# Reading a minibinder interface, change by change

The starting design is an 80-residue helical minibinder that rests against a MurNAc-LAA domain-containing protein, mainly through binder helices 1 and 4.

Target sequence: MGTSASILTSPNKYTPERLLADSIISAFHADVMLNFHNSKNYASGGQFLSTTLSISDKNVRENNDSFLLYVDALDNPHLDFFYNQDVGLDSNNKLYQVGTMEDIYGVEELVFRFVYHYLESNPDDYFWVADYDWVYSWEDMQKLKSVPYDSDWCYKNPKHSTND

Starting design: MKDLLELLESMTEEQRKSVVEELKRIYKDVRGEDISDEEAEEKIDKFIKELRDAVDKGKDLPGSPDVREVFVALAAIANQ

In silico complex, binder last:
């Protein structure tokens, strides 16, 4: 059972094309491999339905470690709304839960590099690991970057973390 | 979108060749079409032109299948 996570972004901002663009930019700056698995994500007749991205380390040729990122073509307001008060965010701002990530357990360092650069480009977005009651902001990622890397970074509340 | 435009406008010849090859694979896999290098280059150039126009006007790119296929091919840049 893999651990899942998501990007939280403004409904007024989201298109799948924006997420694709930002994922490419983030992968470029994070120095990670980004591969698309498109043949199963298109309807017959070539209509785009969703794209699955596989993100892995460029510098590990024998390593099959990667995480998945889903980019859905759904432009519909039925994208999952995220309930901000569950994680201590202002309930007046609605967020979409997008960019679902799967299989992040064991590749948290790859996730860190990708998410750091994603939030650098999108400082009003958040990163959320499923079933936790906190999020990671751009400010949180900057703080995490400024200290020695913690391999459990995405399982700890960034606002309450102290050095052990 | 502006950061993507800057990246695309600074592509090396090797990066551009990689995008062309990836776009050709996508057209074959998704549509069953063999497109030439020249056709792929035209689609990439059209995309960059549309992206520049969208950035200049503060608008989003259209969500057409053609636009999305070029986006997917652009992953080849990150893999260089």
């Amino acid at each position: 059972m893999g651990t899942s996570a998501s990007i939280l972004t403004s409904p007024n901002k989201y298109t799948p094309e924006r997420l694709l663009a930002d994922s490419i930019i983030s992968a470029f700056h994070a120095d990670v491999m980004l591969n698309f698995h498109n043949s199963k994500n298109y309807a017959s007749g070539g209509q785009f339905l969703s794209t699955t991205l596989s993100i892995s380390d460029k510098n590990v040729r024998e390593n099959n470690d990667s995480f998945l990122l889903y980019v859905d073509a759904l432009d519909n307001p039925h994208l999952d709304f995220f309930y901000n008060q569950d994680v201590g965010l202002d309930s007046n701002n609605k967020l979409y839960q997008v960019g679902t990530m799967e299989d992040i357990y064991g590749v948290e360092e790859l996730v860190f590099r990708f998410v750091y650069h994603y939030l650098e480009s999108n400082p009003d977005d958040y990163f959320w690991v499923a079933d936790y009651d906190w999020v990671y902001s751009w400010e949180d990622m900057q703080k995490l970057k400024s200290v020695p890397y913690d391999s459990d970074w995405c399982y700890k509340n960034p606002k309450h973390s102290t050095n052990d | 979108m502006k950061d993507l435009l800057e990246l695309l406008e600074s592509m090396t010849e090797e990066q551009r060749k990689s995008v062309v090859e990836e776009l050709k694979r996508i057209y074959k896999d998704v549509r069953g079409e063999d497109i030439s290098d020249e056709e792929a280059e035209e689609k990439i150039d059209k995309f960059i032109k549309e992206l520049r126009d969208a950035v200049d006007k503060g608008k989003d790119l259209p969500g057409s299948p053609d636009v999305r296929e070029v986006f997917v091919a652009l992953a080849a840049i990150a893999n260089q």

Binder L4, L7, F71, I77 and A78 cover a largely hydrophobic helical face formed by target L20, A21, I25, A27 and F28. Binder V72, A75 and N79 meet the target strand running from M33 to F36, while binder D60 and R68 form salt bridges with target R18 and E17, respectively.

All structures and effects on binding here are computed, not measured. Each variant changes the binder and is compared with the reference, the best design so far.

## D to Y at position 3, A to E at position 78

True or false: these changes would favor binding.

Prediction: False; they strongly disfavor it.

Binder D3 originally touches target I25, and binder A78 lies against target A27 and F28. The variant cannot be placed reliably, perhaps because glutamate brings charge to a nonpolar patch.

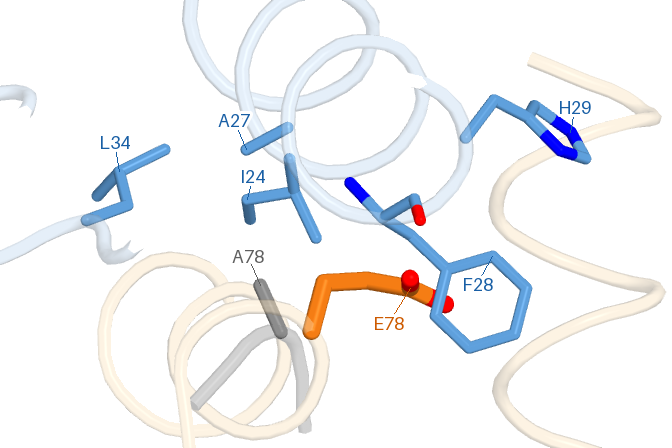
A to E at position 78, laid onto the earlier pose near target A27 and F28, with the old side chain gray, the new one orange and target residues blue. Here and below, any dashes link polar atoms that lie close in one sampled model; the description keeps to bonds found in a majority of the models.

## L to Y at position 7, F to D at position 71

What does this pair do to target engagement?

Prediction: Probably much weaker engagement.

In the reference, binder L7 covers target I25 and F28, and binder F71 covers target E17, L20 and A21. No dependable pose emerges afterward. Aspartate may sacrifice hydrophobic packing and repel target E17.

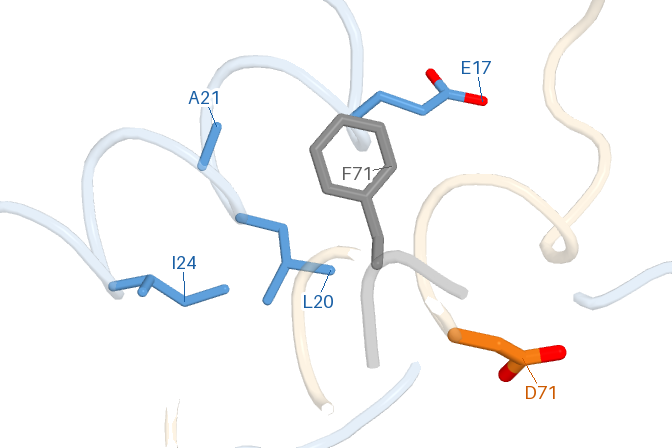
F to D at position 71, beside target E17, L20 and A21.

## L to Y at position 4, A to K at position 78

Is this pair neutral for binding?

Prediction: No, it's detrimental.

Binder L4 normally rests on target A21 and I25, and binder A78 on target A27 and F28. Larger, more polar replacements may fit poorly here, although their placement is uncertain.

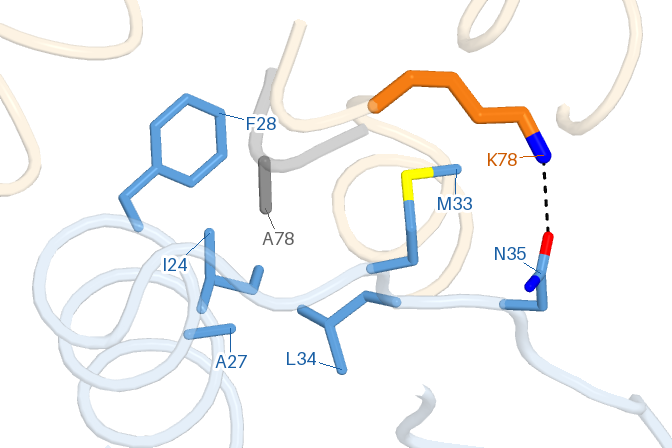
A to K at position 78, near target A27, F28 and L34.

## L to M at position 7, I to V at position 77

Quick check on these changes: gain, loss, or wash?

Prediction: A large loss.

Binder L7 and I77 both touch target F28 in the reference, whereas the variant has no convincing pose. Both replacements are hydrophobic, suggesting that shape matters too.

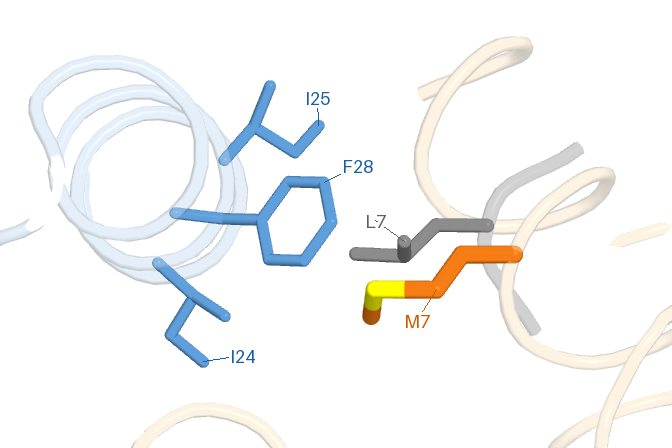
L to M at position 7, near target I24, I25 and F28.

## V to A at position 72, A to M at position 78

How does binding fare with this pair?

Prediction: Impaired binding.

The side chain facing target F36 shrinks, and the one facing target A27 and F28 lengthens. The resulting pose is too uncertain to explain the loss. The starting design remains the reference.

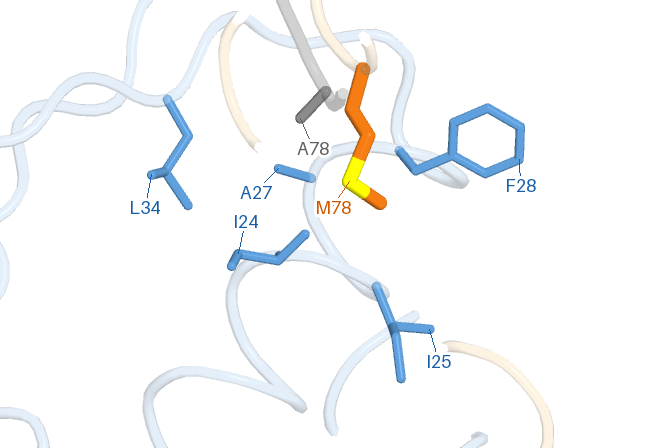
A to M at position 78, near target I24, A27 and F28.

## R to Y at position 68, V to Q at position 72

True or false: this pair would favor binding.

Prediction: True, by a wide margin.

Binder Y68 trades arginine's salt bridge with target E17 for a hydrogen bond, keeps contact with target F48 and adds target L20. A ring tipped with a hydroxyl plausibly suits this mixed surface. Binder Q72 retains target F36 and hydrogen-bonds to target S39. Both changes enter the reference.

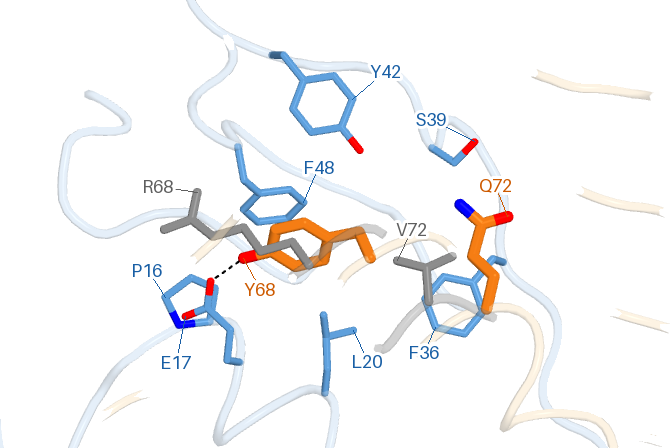
R to Y at position 68 and V to Q at position 72, among target E17, L20, F36, S39 and F48.

## N to M at position 79

What follows for target engagement?

Prediction: Probably much weaker engagement.

Binder N79 touches target M33 and hydrogen-bonds to the backbone of target L34. Methionine only grazes that strand, and binder A78 loses target F28. The amide likely anchors this end of the helix.

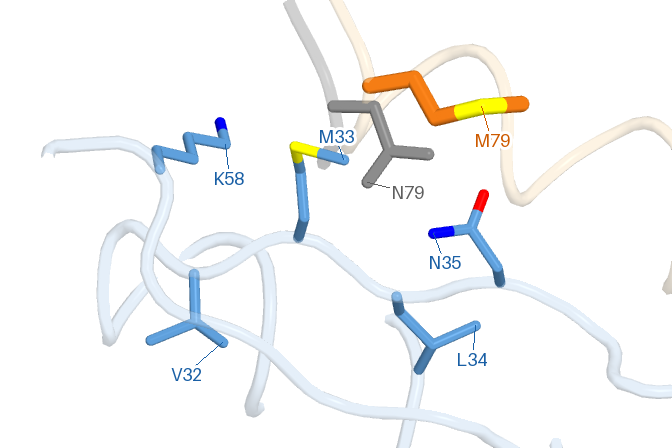
N to M at position 79, beside target M33, L34 and N35.

## F to L at position 71, L to K at position 74

Are these changes neutral for binding?

Prediction: No, they're strongly detrimental.

Binder L71 keeps target E17, L20 and A21 but loses target I24. Binder L74 brushes that same isoleucine, while lysine finds no steady partner. The pose shifts, and binder L4 and L7 lose some packing. Charge beside a hydrophobic face may be responsible.

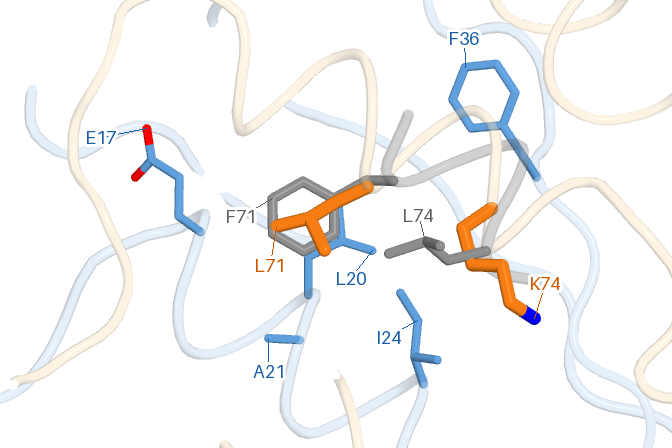
F to L at position 71 and L to K at position 74, near target L20, A21 and I24.

## Q to A at position 72

Is this change a gain, a loss, or a wash?

Prediction: A wash.

Alanine still touches target F36 but gives up the hydrogen bond to target S39. That bond seems dispensable, which points to binder Y68 as the likelier source of the earlier gain. The reference keeps Q72.

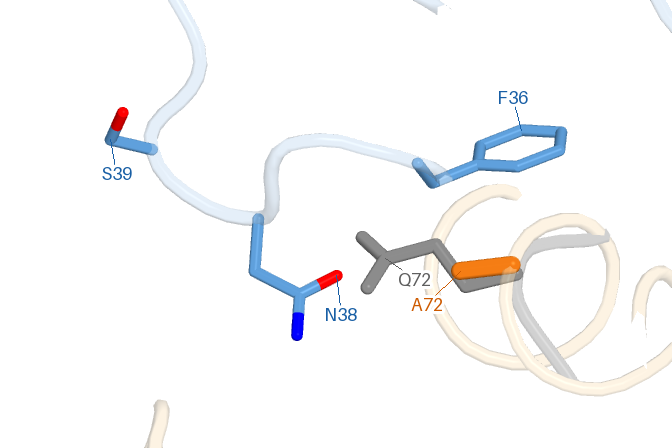
Q to A at position 72, near target F36, N38 and S39.

## A to V at position 78

How would you characterise the binding outcome?

Prediction: Improved binding.

Valine preserves alanine's contacts with target A27 and F28 and its backbone hydrogen bond to target K58, and also reaches target L34. A compact branched side chain appears to fill spare room. V78 is carried forward.

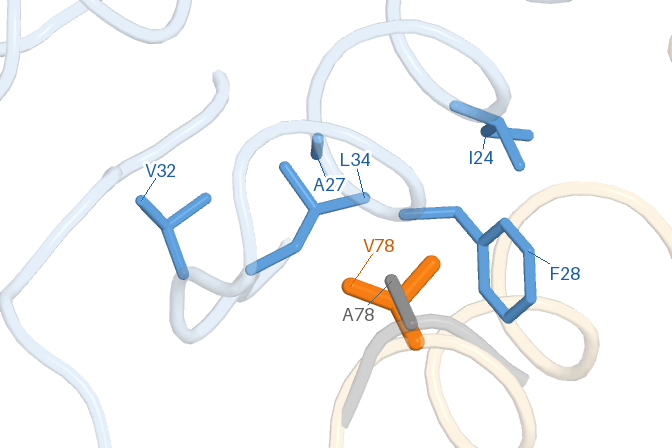
A to V at position 78, among target A27, F28 and L34.

## D to N at position 3, V to E at position 30

True or false: relative to the reference, this pair would favor binding.

Prediction: True.

Binder N3 keeps aspartate's contact with target I25 and hydrogen bond to target S121. Binder V30 has no steady partner, but E30 forms a salt bridge with target K40, which now also engages binder Y68, E69 and Q72. This network may explain the gain, though neither change is tested alone. Both join the reference.

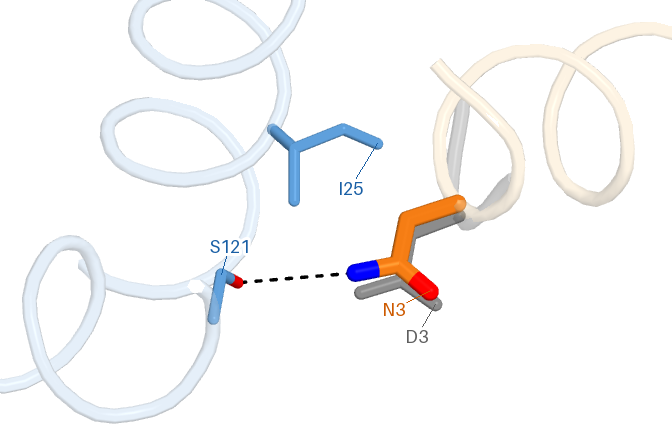
D to N at position 3, beside target I25 and S121.

## N to R at position 3, L to A at position 8

What is the consequence for target engagement?

Prediction: Probably weaker engagement.

Arginine touches target I25 and S121 without asparagine's hydrogen bond. Neither residue at binder position 8 contacts the target steadily, so alanine might act through the binder's own packing. The contacts leave the cause unsettled.

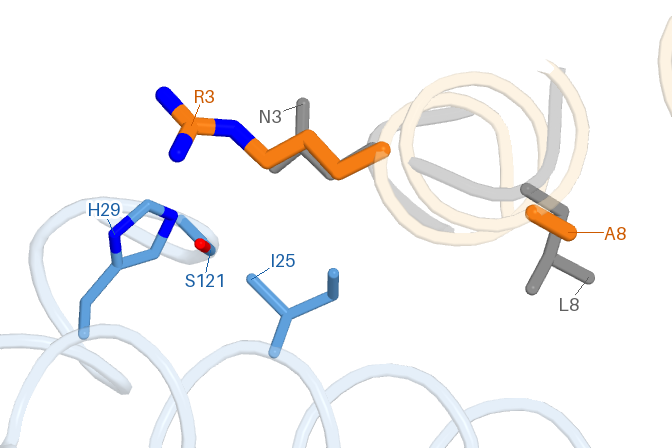
N to R at position 3 and L to A at position 8, with target I25, H29 and S121.

## Y to P at position 68, A to T at position 75

Is this combination neutral as far as binding goes?

Prediction: No, it's detrimental.

Proline retains only target Y42, giving up tyrosine's contacts with target E17, L20, K40 and F48. Threonine keeps target L34 and adds target F36, apparently too little to compensate.

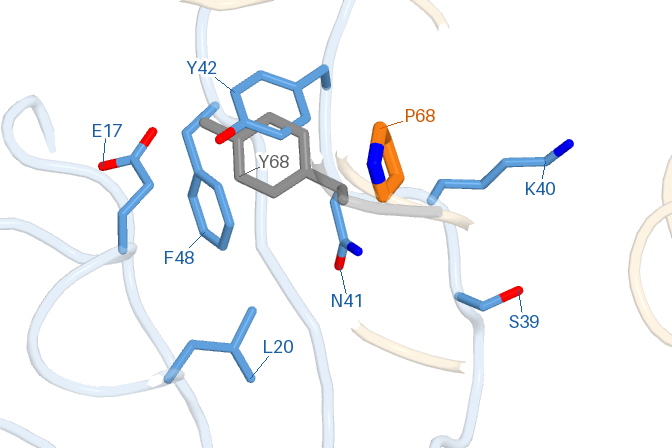
Y to P at position 68, among target E17, L20, K40, Y42 and F48.

## F to V at position 71, V to M at position 78

Quick check on this pair: gain, loss, or wash?

Prediction: A large loss.

Binder V71 holds target L20 and I24 but loses target E17 and A21. Binder M78 exchanges target A27 for I25 and loses the backbone hydrogen bond to target K58. Too little bulk at one site and too much at the other may unseat the helix.

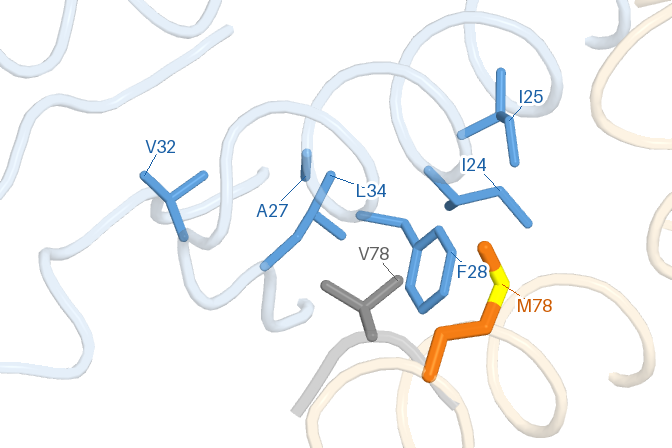
V to M at position 78, near target I24, I25, A27 and F28.

## Y to D at position 68, Q to W at position 72

How does binding respond to these changes?

Prediction: Impaired binding.

Aspartate removes tyrosine's packing and sets a negative charge near target E17. Tryptophan touches target F36 and N38 but lacks glutamine's hydrogen bond to target K40, which also loses its salt bridges with binder E30 and E69. Repulsion and the broken network may both contribute.

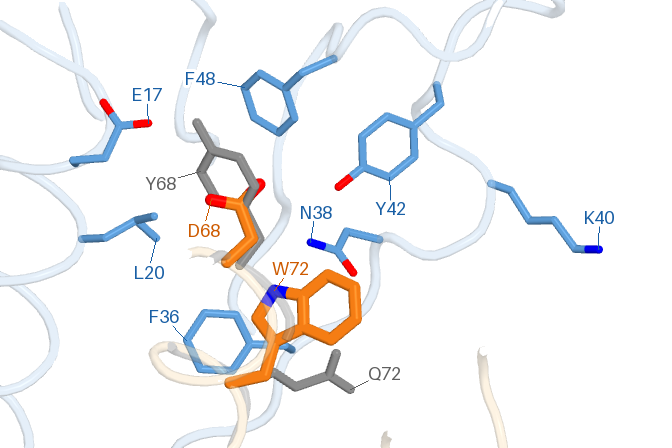
Y to D at position 68 and Q to W at position 72, near target E17, F36, N38 and K40.

## N to S at position 3

True or false: this change would favor binding.

Prediction: False; binding stays about the same.

Serine still touches target I25 but drops the hydrogen bond to target S121, suggesting that this bond matters little. The reference keeps N3.

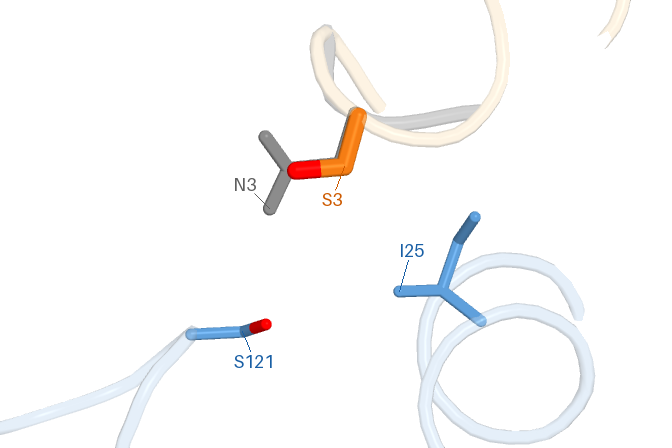
N to S at position 3, beside target I25 and S121.

## F to L at position 71

What does this change alone do to target engagement?

Prediction: Probably no real change.

Leucine loses target E17 but still covers target L20, A21 and I24, so an aromatic ring seems unnecessary. This implicates binder K74 in the earlier paired loss, although the reference has since changed. F71 stays.

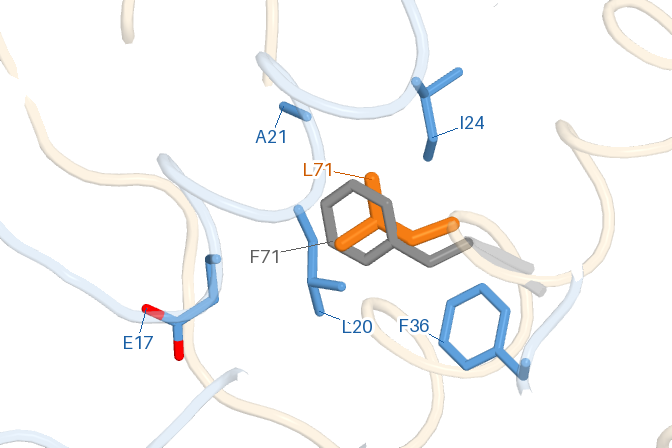
F to L at position 71, near target E17, L20, A21 and I24.

## The final design and what the target wants

The best design carries N3, E30, Y68, Q72 and V78. It has a confidently modelled interface and is predicted to bind far better than the start.

Final design: MKNLLELLESMTEEQRKSVVEELKRIYKDERGEDISDEEAEEKIDKFIKELRDAVDKGKDLPGSPDVYEVFQALAAIVNQ

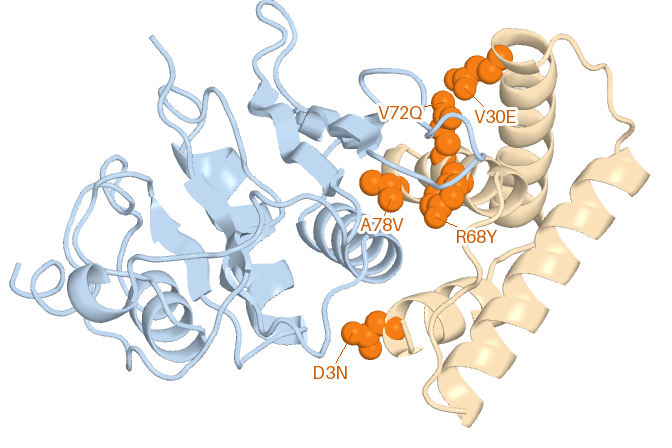
The final complex, with the target pale blue, the binder pale orange and side chains that differ from the start as orange spheres.

The predictions favor hydrophobic cover for the target helix from L20 to F28: leucines at binder positions 4, 7 and 74, isoleucine at 77, phenylalanine or leucine at 71, and a compact valine at 78. Around this core, they favor binder Y68 spanning target E17, L20 and F48, binder N79 bonding to the target strand, and probably an acidic residue at binder position 30 to meet target K40. Binder positions 3 and 72 tolerate serine and alanine, respectively.

The clearest predicted warning is against replacing the amide of binder N79 with methionine. Paired changes also argue, less directly, against charge at binder positions 71 and 74, long or charged side chains at 78, and proline or aspartate at 68.